Fitting an antibody to the charged helices of an IDEAL domain-containing protein

The site on this IDEAL domain-containing protein poses a problem of mixed chemistry. Its helices carry acidic and basic side chains close together, with hydrophobic patches among them, so a group that suits one residue may be repelled by its neighbor.

Target sequence: MNSKHGLSQGRLNAAKDYTRIFLENISRIELMYQLSLNKKVDGKEAENFIARHIKEIERDWERFKTYIEQRDDMRELD

Starting antibody Fv: VH: EVQLVQSGAEVKKPGSSVKVSCKASGGTILGYTISWVRQAPGQGLEWMGGIMPYYGTANYAQKFQGRVTITADESTSTAYMELSSLRSEDTAVYYCARGDGRPSNLDSWGQGTLVTVSS VL: NFMLTQPHSVSESPGKTVTISCTRSSGSLSGLFLYWYQQRPGSAPTTVIYRGSDRPSGVPDRFSGSIDSSSNSASLTISGLKTEDEADYYCQSVDDNGTIYVFGGGTKLTVL

Modelled complex:
């Protein structure tokens, strides 16, 4: 099977946006975890926040894989 | 779960300032963003600025830079927006809204505060 | 420093499908940074689509969102249109740093 993944500057820029979002979401998880340890946020609220952000990371990861693995043969460039 | 309750309606004269409060109950403002969005009568939504209360960093739309100050007090779970040098076109409903990420949707909104600027 | 342009109004009959567009003036539109809000008269906005195509819990699946990279636009599509869908709809995005939020001008949906 000869499948190729085509890339463009536009798709690479979009993929970089995902990397920034991953870092931001992980940083927010860390912050909420620390706030919970320091008793500045209710533990249940912190658990719910962290669970939501983990789900967001999982969905963004699947979209990120799509951007990296997909061919750019439709030429949706600007 | 979280409820954002804003201070009451205000009537102001041109040239004065207004400070609107936004108190969170049933939740926290730490770890979130708080945005301020206004809506003039019959007009659309206009983002004014926002703050990340944990970091204390505020960002403002260019249109309001220099006239708006957004702050937060973590001890009372309250955010504030102050708009100075008021003009009649500043008559609007002012909303606060909480977002749970950056960039994030604004998933919890206050009830709105009507600010009327008239002579 | 970009604008989001929406049609001023759209209308359609109950049971039909309507699409509301949202076009970014400069720079690339990213679905990660694209949100749709519904606002009924006298009420604060509520989210109907986030991250371009995701629905919050409680939003009917007849609301859908999409991104078209070739036209640098997003679309909100409401199928099976109901009279309670009559409202103002706003798209919203952020600048490339994720710090400055931008709303579209809003679209008044009338259900005839």
């Amino acid at each position: 099977m000869n499948s190729k993944h085509g890339l463009s500057q536009g798709r690479l820029n979009a993929a970089k946006d995902y990397t920034r979002i991953f870092l931001e979401n992980i940083s927010r998880i860390e912050l909420m975890y620390q706030l919970s340890l320091n008793k500045k946020v209710d533990g249940k609220e912190a658990e719910n926040f962290i669970a939501r952000h983990i789900k967001e990371i999982e969905r963004d990861w699947e979209r990120f894989k799509t951007y990296i693995e997909q061919r750019d043969d439709m030429r949706e460039l600007d | 779960e979280v409820q954002l309750v804003q201070s009451g309606a205000e009537v102001k004269k041109p040239g004065s300032s207004v400070k609107v409060s936004c108190k969170a109950s049933g939740g926290t403002i730490l770890g979130y963003t708080i945005s301020w969005v206004r809506q003039a009568p019959g007009q659309g939504l206009e983002w004014m600025g926002g703050i990340m209360p944990y970091y204390g960093t505020a960002n403002y739309a260019q249109k309001f830079q220099g006239r708006v100050t957004i702050t937060a007090d973590e001890s009372t779970s309250t955010a504030y927006m102050e708009l100075s040098s008021l003009r009649s076109e500043d008559t609007a409903v002012y909303y606060c809204a909480r977002g749970d990420g950056r960039p994030s949707n604004l998933d919890s909104w206050g009830q709105g505060t009507l600010v009327t600027v008239s002579s | 420093n970009f604008m989001l342009t929406q049609p001023h109004s759209v209308s359609e009959s109950p049971g039909k499908t309507v699409t509301i567009s949202c076009t970014r003036s400069s720079g690339s539109l990213s679905g990660l940074f694209l949100y749709w809000y519904q606002q009924r008269p006298g009420s604060a906005p509520t989210t109907v689509i986030y991250r371009g195509s995701d629905r919050p819990s409680g939003v009917p699946d007849r609301f859908s969102g999409s991104i078209d990279s070739s036209s640098n636009s997003a679309s909100l599509t409401i199928s099976g249109l109901k009279t309670e869908d009559e409202a103002d709809y706003y798209c919203q995005s952020v600048d490339d740093n994720g710090t400055i939020y931008v709303f579209g001008g809003g679209t008044k949906l009338t259900v005839l």

All structures and binding effects here are computed predictions, with no experimental measurements behind them. HC and LC mark the antibody's heavy and light chains, each numbered sequentially, and residues without a chain label belong to the target. Each design edits the baseline, the best design so far.

HC R102 in CDR-H3 lies near the target's R28, another positive charge. What does HC R102S do? The edit is predicted to be beneficial and enters the baseline. Serine rests against E24 and hydrogen-bonds to it, probably trading repulsion for a favorable polar contact.

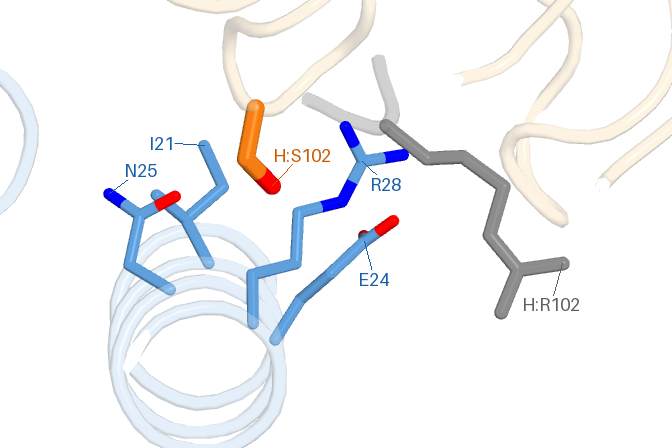
HC R102S is shown with target I21, E24, N25 and R28, the old side chain in gray, the new in orange and the target's residues in blue. Only one of the repeated predictions is pictured each time, with dashes for its possible hydrogen bonds; the text follows the consensus of the predictions, so the two can differ.

HC D100 forms a salt bridge with R52 and a backbone hydrogen bond with H53. How does the longer acid of HC D100E fare? It is predicted to be neutral, so the baseline stands. Glutamate keeps the bridge and lies against H53 without that hydrogen bond, apparently an even exchange.

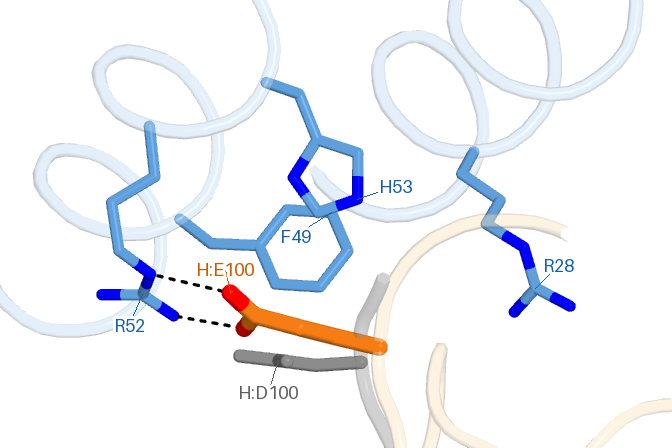
HC D100E is shown with target F49, R52 and H53.

HC Y54 in CDR-H2 touches L31 and L35, while LC N97 grazes R20. What follows from HC Y54L + LC N97D? The pair is predicted to be deleterious and is dropped. Leucine reaches only L31, and aspartate forms no salt bridge with R20. These contacts do not settle which edit is responsible.

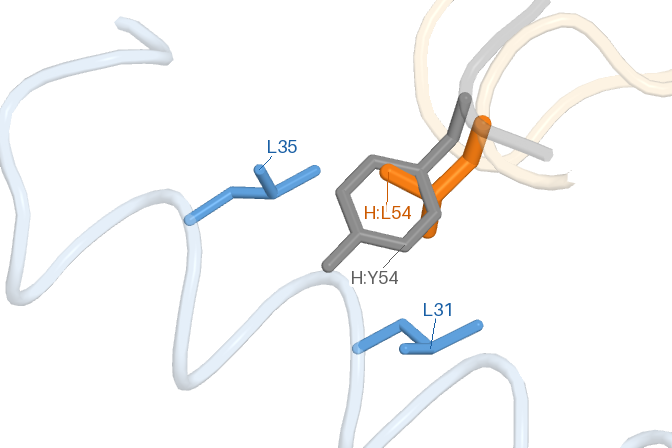
HC Y54L is shown with target L31 and L35.

HC Y32 in CDR-H1 sits against M32 and F49, and LC R51 pairs with the acids E56 and D60. What happens with HC Y32L + LC R51S? The prediction is strongly deleterious, and neither edit is kept. No reliable bound arrangement emerges. Losing either aromatic packing or salt bridges could account for this.

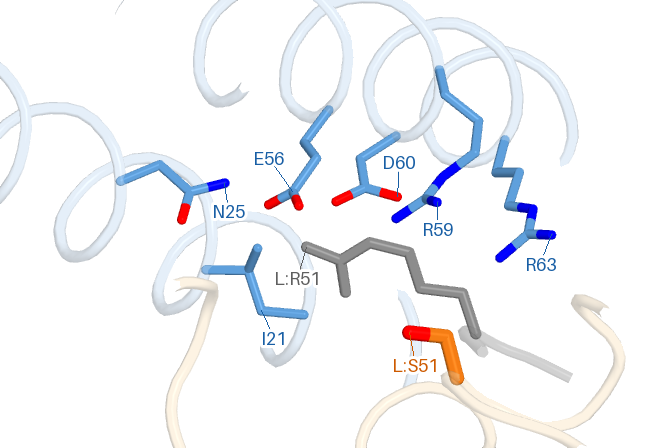
LC R51S is shown with target E56, R59, D60 and R63.

HC Y32W + HC Y54M replaces the tyrosine facing M32 and F49 and the one facing L31 and L35. What is the effect? This design is predicted to be strongly deleterious and is discarded. The antibody cannot be placed with confidence. Tryptophan may fit poorly, though the methionine could also contribute.

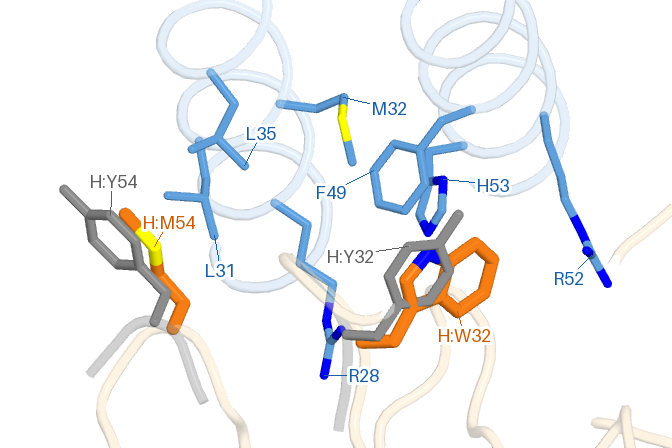
HC Y32W + HC Y54M is shown with target L31, M32, L35 and F49.

HC T28 touches V41 and E45, with a backbone hydrogen bond to the latter, and HC D100 engages R52 and H53. What about HC T28S + HC D100E? Predicted to be beneficial, this design becomes the baseline. Serine keeps the backbone bond with less packing, glutamate keeps the R52 bridge, and HC Y32 gains a hydrogen bond to E45. Since HC D100E alone appears neutral, serine probably matters, by itself or in combination, perhaps by letting CDR-H1 settle differently.

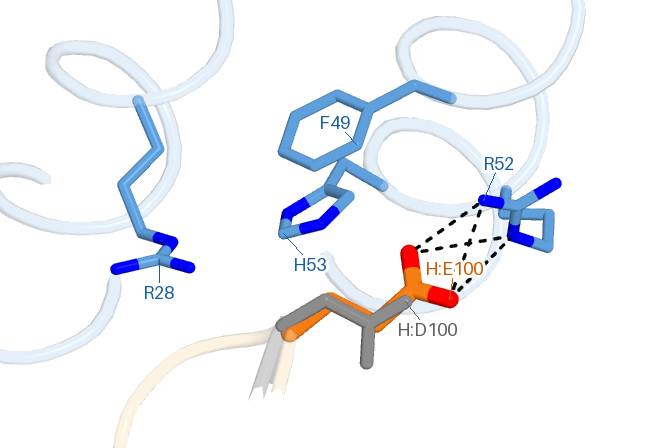
HC D100E is shown beside target R28, F49, R52 and H53.

LC S53 in CDR-L2 has no consistent target contact. What comes of LC S53I? The predicted effect is neutral, and serine stays. Isoleucine reaches R63, but leaning on a flexible arginine may be worth little.

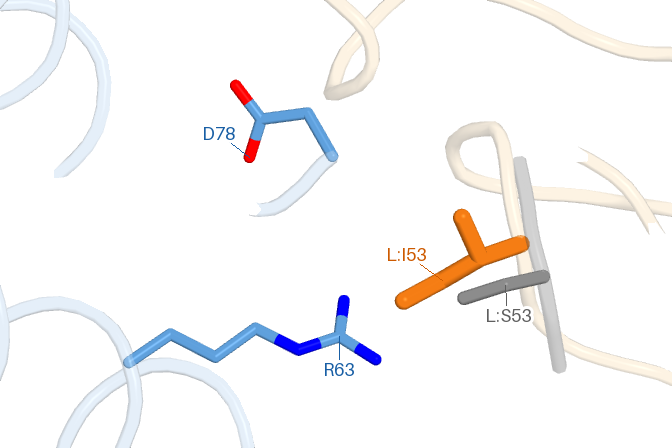
LC S53I is shown with target R63 and D78.

HC S28 has a backbone hydrogen bond with E45, while LC D54 bridges to R59 and R63 despite lying near E56. How does HC S28Y + LC D54Q compare? It is predicted to be deleterious, leaving the baseline unchanged. Tyrosine contacts V41 and E45 and hydrogen-bonds to D42, but glutamine only brushes the arginines. The lost salt bridges plausibly outweigh the new contacts, although neither edit is tested alone.

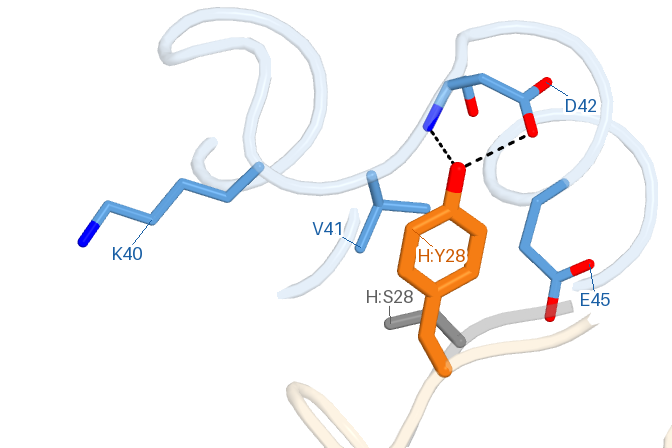
HC S28Y is shown with target K40, V41, D42 and E45.

HC Y32 now combines contact with M32 and F49 with a hydrogen bond to E45. What does HC Y32M do? This single edit is predicted to be strongly deleterious and is rejected. No dependable complex is modelled. Methionine lacks both ring and hydroxyl, suggesting that hydrophobicity alone is insufficient here.

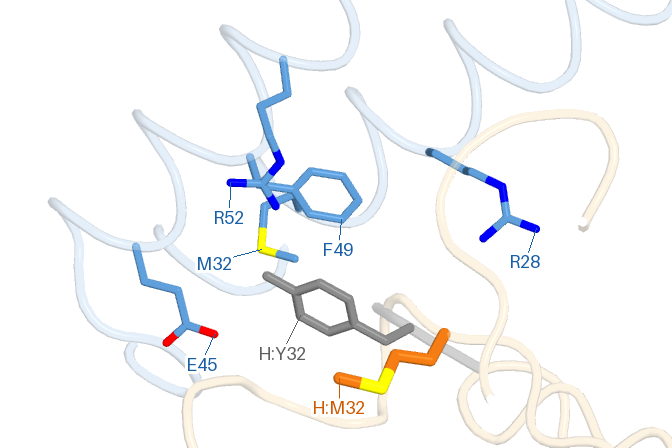
HC Y32M is shown with target M32, E45 and F49.

HC Y54 lies against L31 and L35, and HC S102 bonds to E24. What results from HC Y54S + HC S102Y? The exchange is predicted to be beneficial, and both edits are carried forward. The new tyrosine spreads over R20, I21 and E24, with a hydrogen bond to R20 and a backbone hydrogen bond with N25. HC S54 retains L31, and HC M52 meets R28. The tyrosine's broad coverage is a likely contributor, though its share is not isolated.

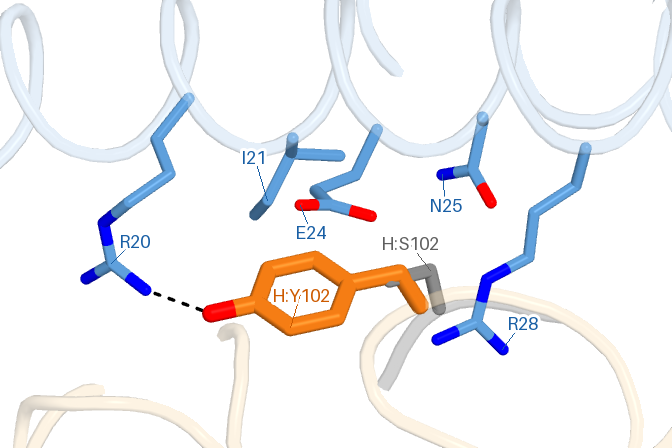
HC S102Y is shown with target R20, I21, E24 and N25.

LC L29 in CDR-L1 makes no lasting contact with the target. How does LC L29I fare? It is predicted to be neutral and is not adopted. Isoleucine also stays out of the interface, which probably explains the indifference.

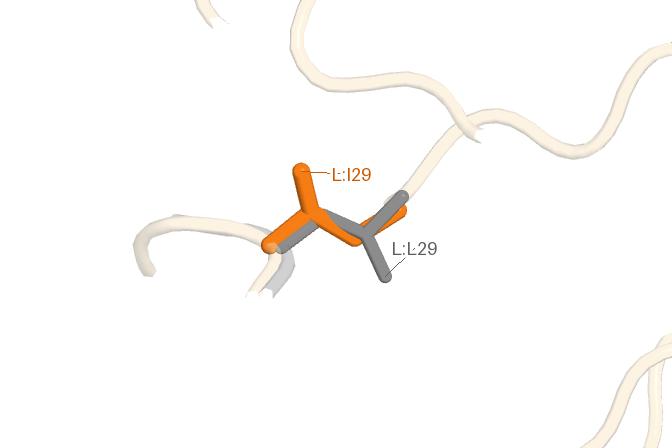
LC L29I is shown, with no target residue near enough to draw.

HC Y32 engages M32, F49 and E45, and HC Y55 touches L31. What happens when HC Y32F + HC Y55F removes their hydroxyls? The change is predicted to be deleterious, so both tyrosines stay. HC F55 still touches L31, but HC F32 retains only F49, and the bridge from HC R98 to E45 disappears. This suggests that the HC Y32 hydroxyl helps organize the contacts around E45, without ruling out a cost from HC Y55F.

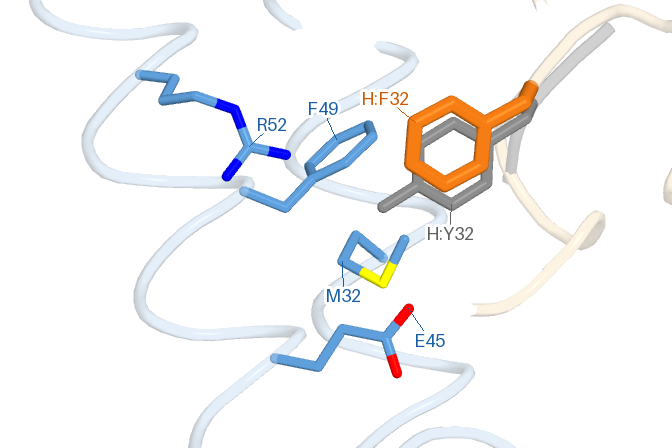
HC Y32F is shown with target M32, E45, F49 and R52.

HC S28 meets V41 and E45, while HC Y102 contacts R20, I21, E24 and N25. What is the effect of restoring the starting residues with HC S28T + HC Y102R? The reversion is predicted to be strongly deleterious and is set aside. Threonine keeps the same partners, but arginine touches only E24, and HC G101 loses its backbone bond with R28. Reduced coverage of this helix seems the likelier cause, though threonine may add to it.

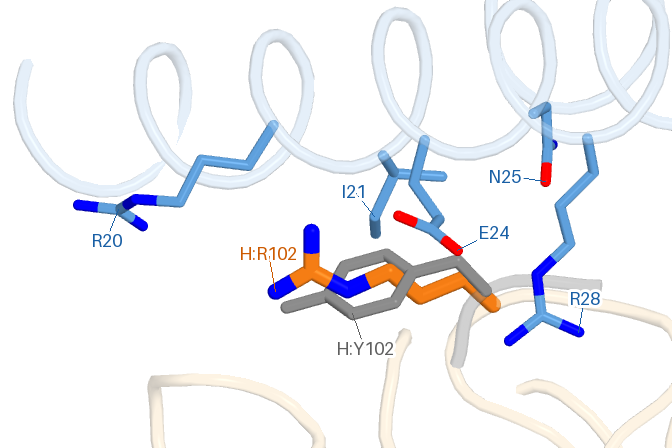
HC Y102R is shown with target R20, I21, E24, N25 and R28.

LC S30 skims D17, and the framework residue LC Y50 hydrogen-bonds to E56 and R59. What do the positive charges of LC S30K + LC Y50R bring? The outcome is predicted to be neutral, and the baseline holds. Lysine bridges to D17 and arginine to E56, but the arginine also approaches R59. Repulsion, lost hydrogen bonds and the cost of stripping water from charges may cancel the gains.

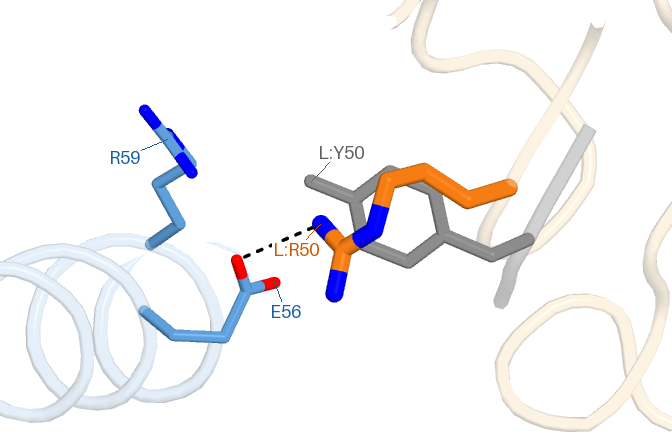
LC Y50R is shown with target E56 and R59.

HC Y32 contacts M32, F49 and E45, and LC D96 in CDR-L3 has a backbone hydrogen bond with R20. Where does HC Y32W + LC D96E lead? It is predicted to be strongly deleterious and is not kept. Tryptophan holds only F49, glutamate scarcely reaches R20, and nearby heavy-chain packing shifts. The larger ring may displace CDR-H1, though the lost R20 bond could matter too.

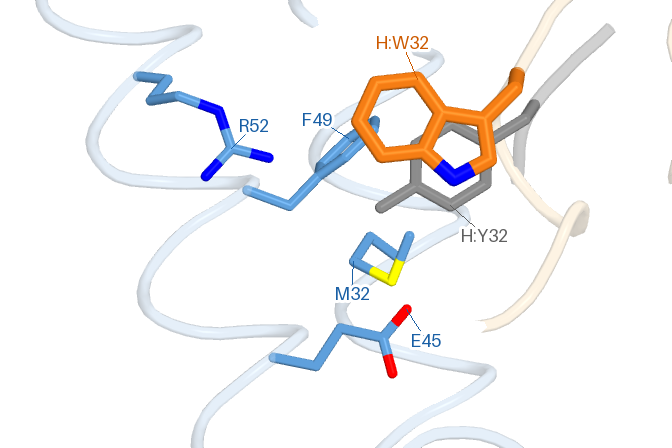
HC Y32W is shown with target M32, E45, F49 and R52.

The best design overall carries HC T28S + HC Y54S + HC D100E + HC R102Y. It is predicted to be a large improvement on the start, with moderate confidence in the modelled interface.

Final sequence: VH: EVQLVQSGAEVKKPGSSVKVSCKASGGSILGYTISWVRQAPGQGLEWMGGIMPSYGTANYAQKFQGRVTITADESTSTAYMELSSLRSEDTAVYYCARGEGYPSNLDSWGQGTLVTVSS VL: NFMLTQPHSVSESPGKTVTISCTRSSGSLSGLFLYWYQQRPGSAPTTVIYRGSDRPSGVPDRFSGSIDSSSNSASLTISGLKTEDEADYYCQSVDDNGTIYVFGGGTKLTVL

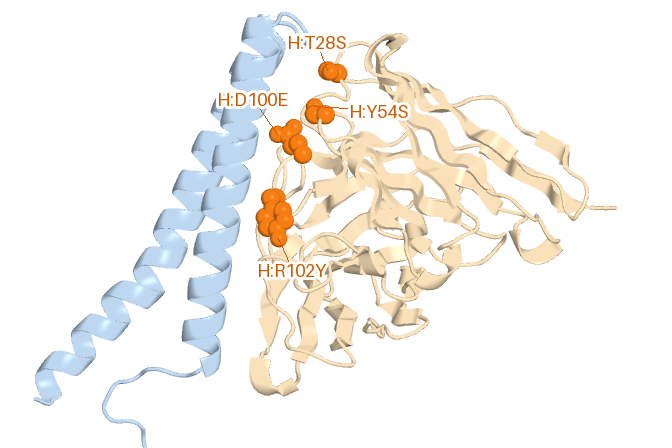
The final complex is shown with the target in pale blue, the antibody in pale orange and the side chains that differ from the start as orange spheres.

For this target, the predictions favor tyrosines where hydrophobic and charged groups meet: HC Y32 against M32, F49 and E45, and HC Y102 across R20, I21 and E24. They favor small residues at HC 28 and HC 54 alongside their partner edits, with HC L30, HC Y55, LC L32 and LC F33 covering nearby hydrophobic surface. The preferred design also pairs HC E74 with K40, HC R98 with E45, HC E100 with R52, LC R51 with D60, and LC D54 with R59 and R63.

The predictions argue most consistently against replacing HC Y32, even with another aromatic residue, and against arginine at HC 102. Paired edits also caution against removing the CDR-L2 charges. Extra contacts at the edge, or new salt bridges that bring like charges together, offer no predicted gain.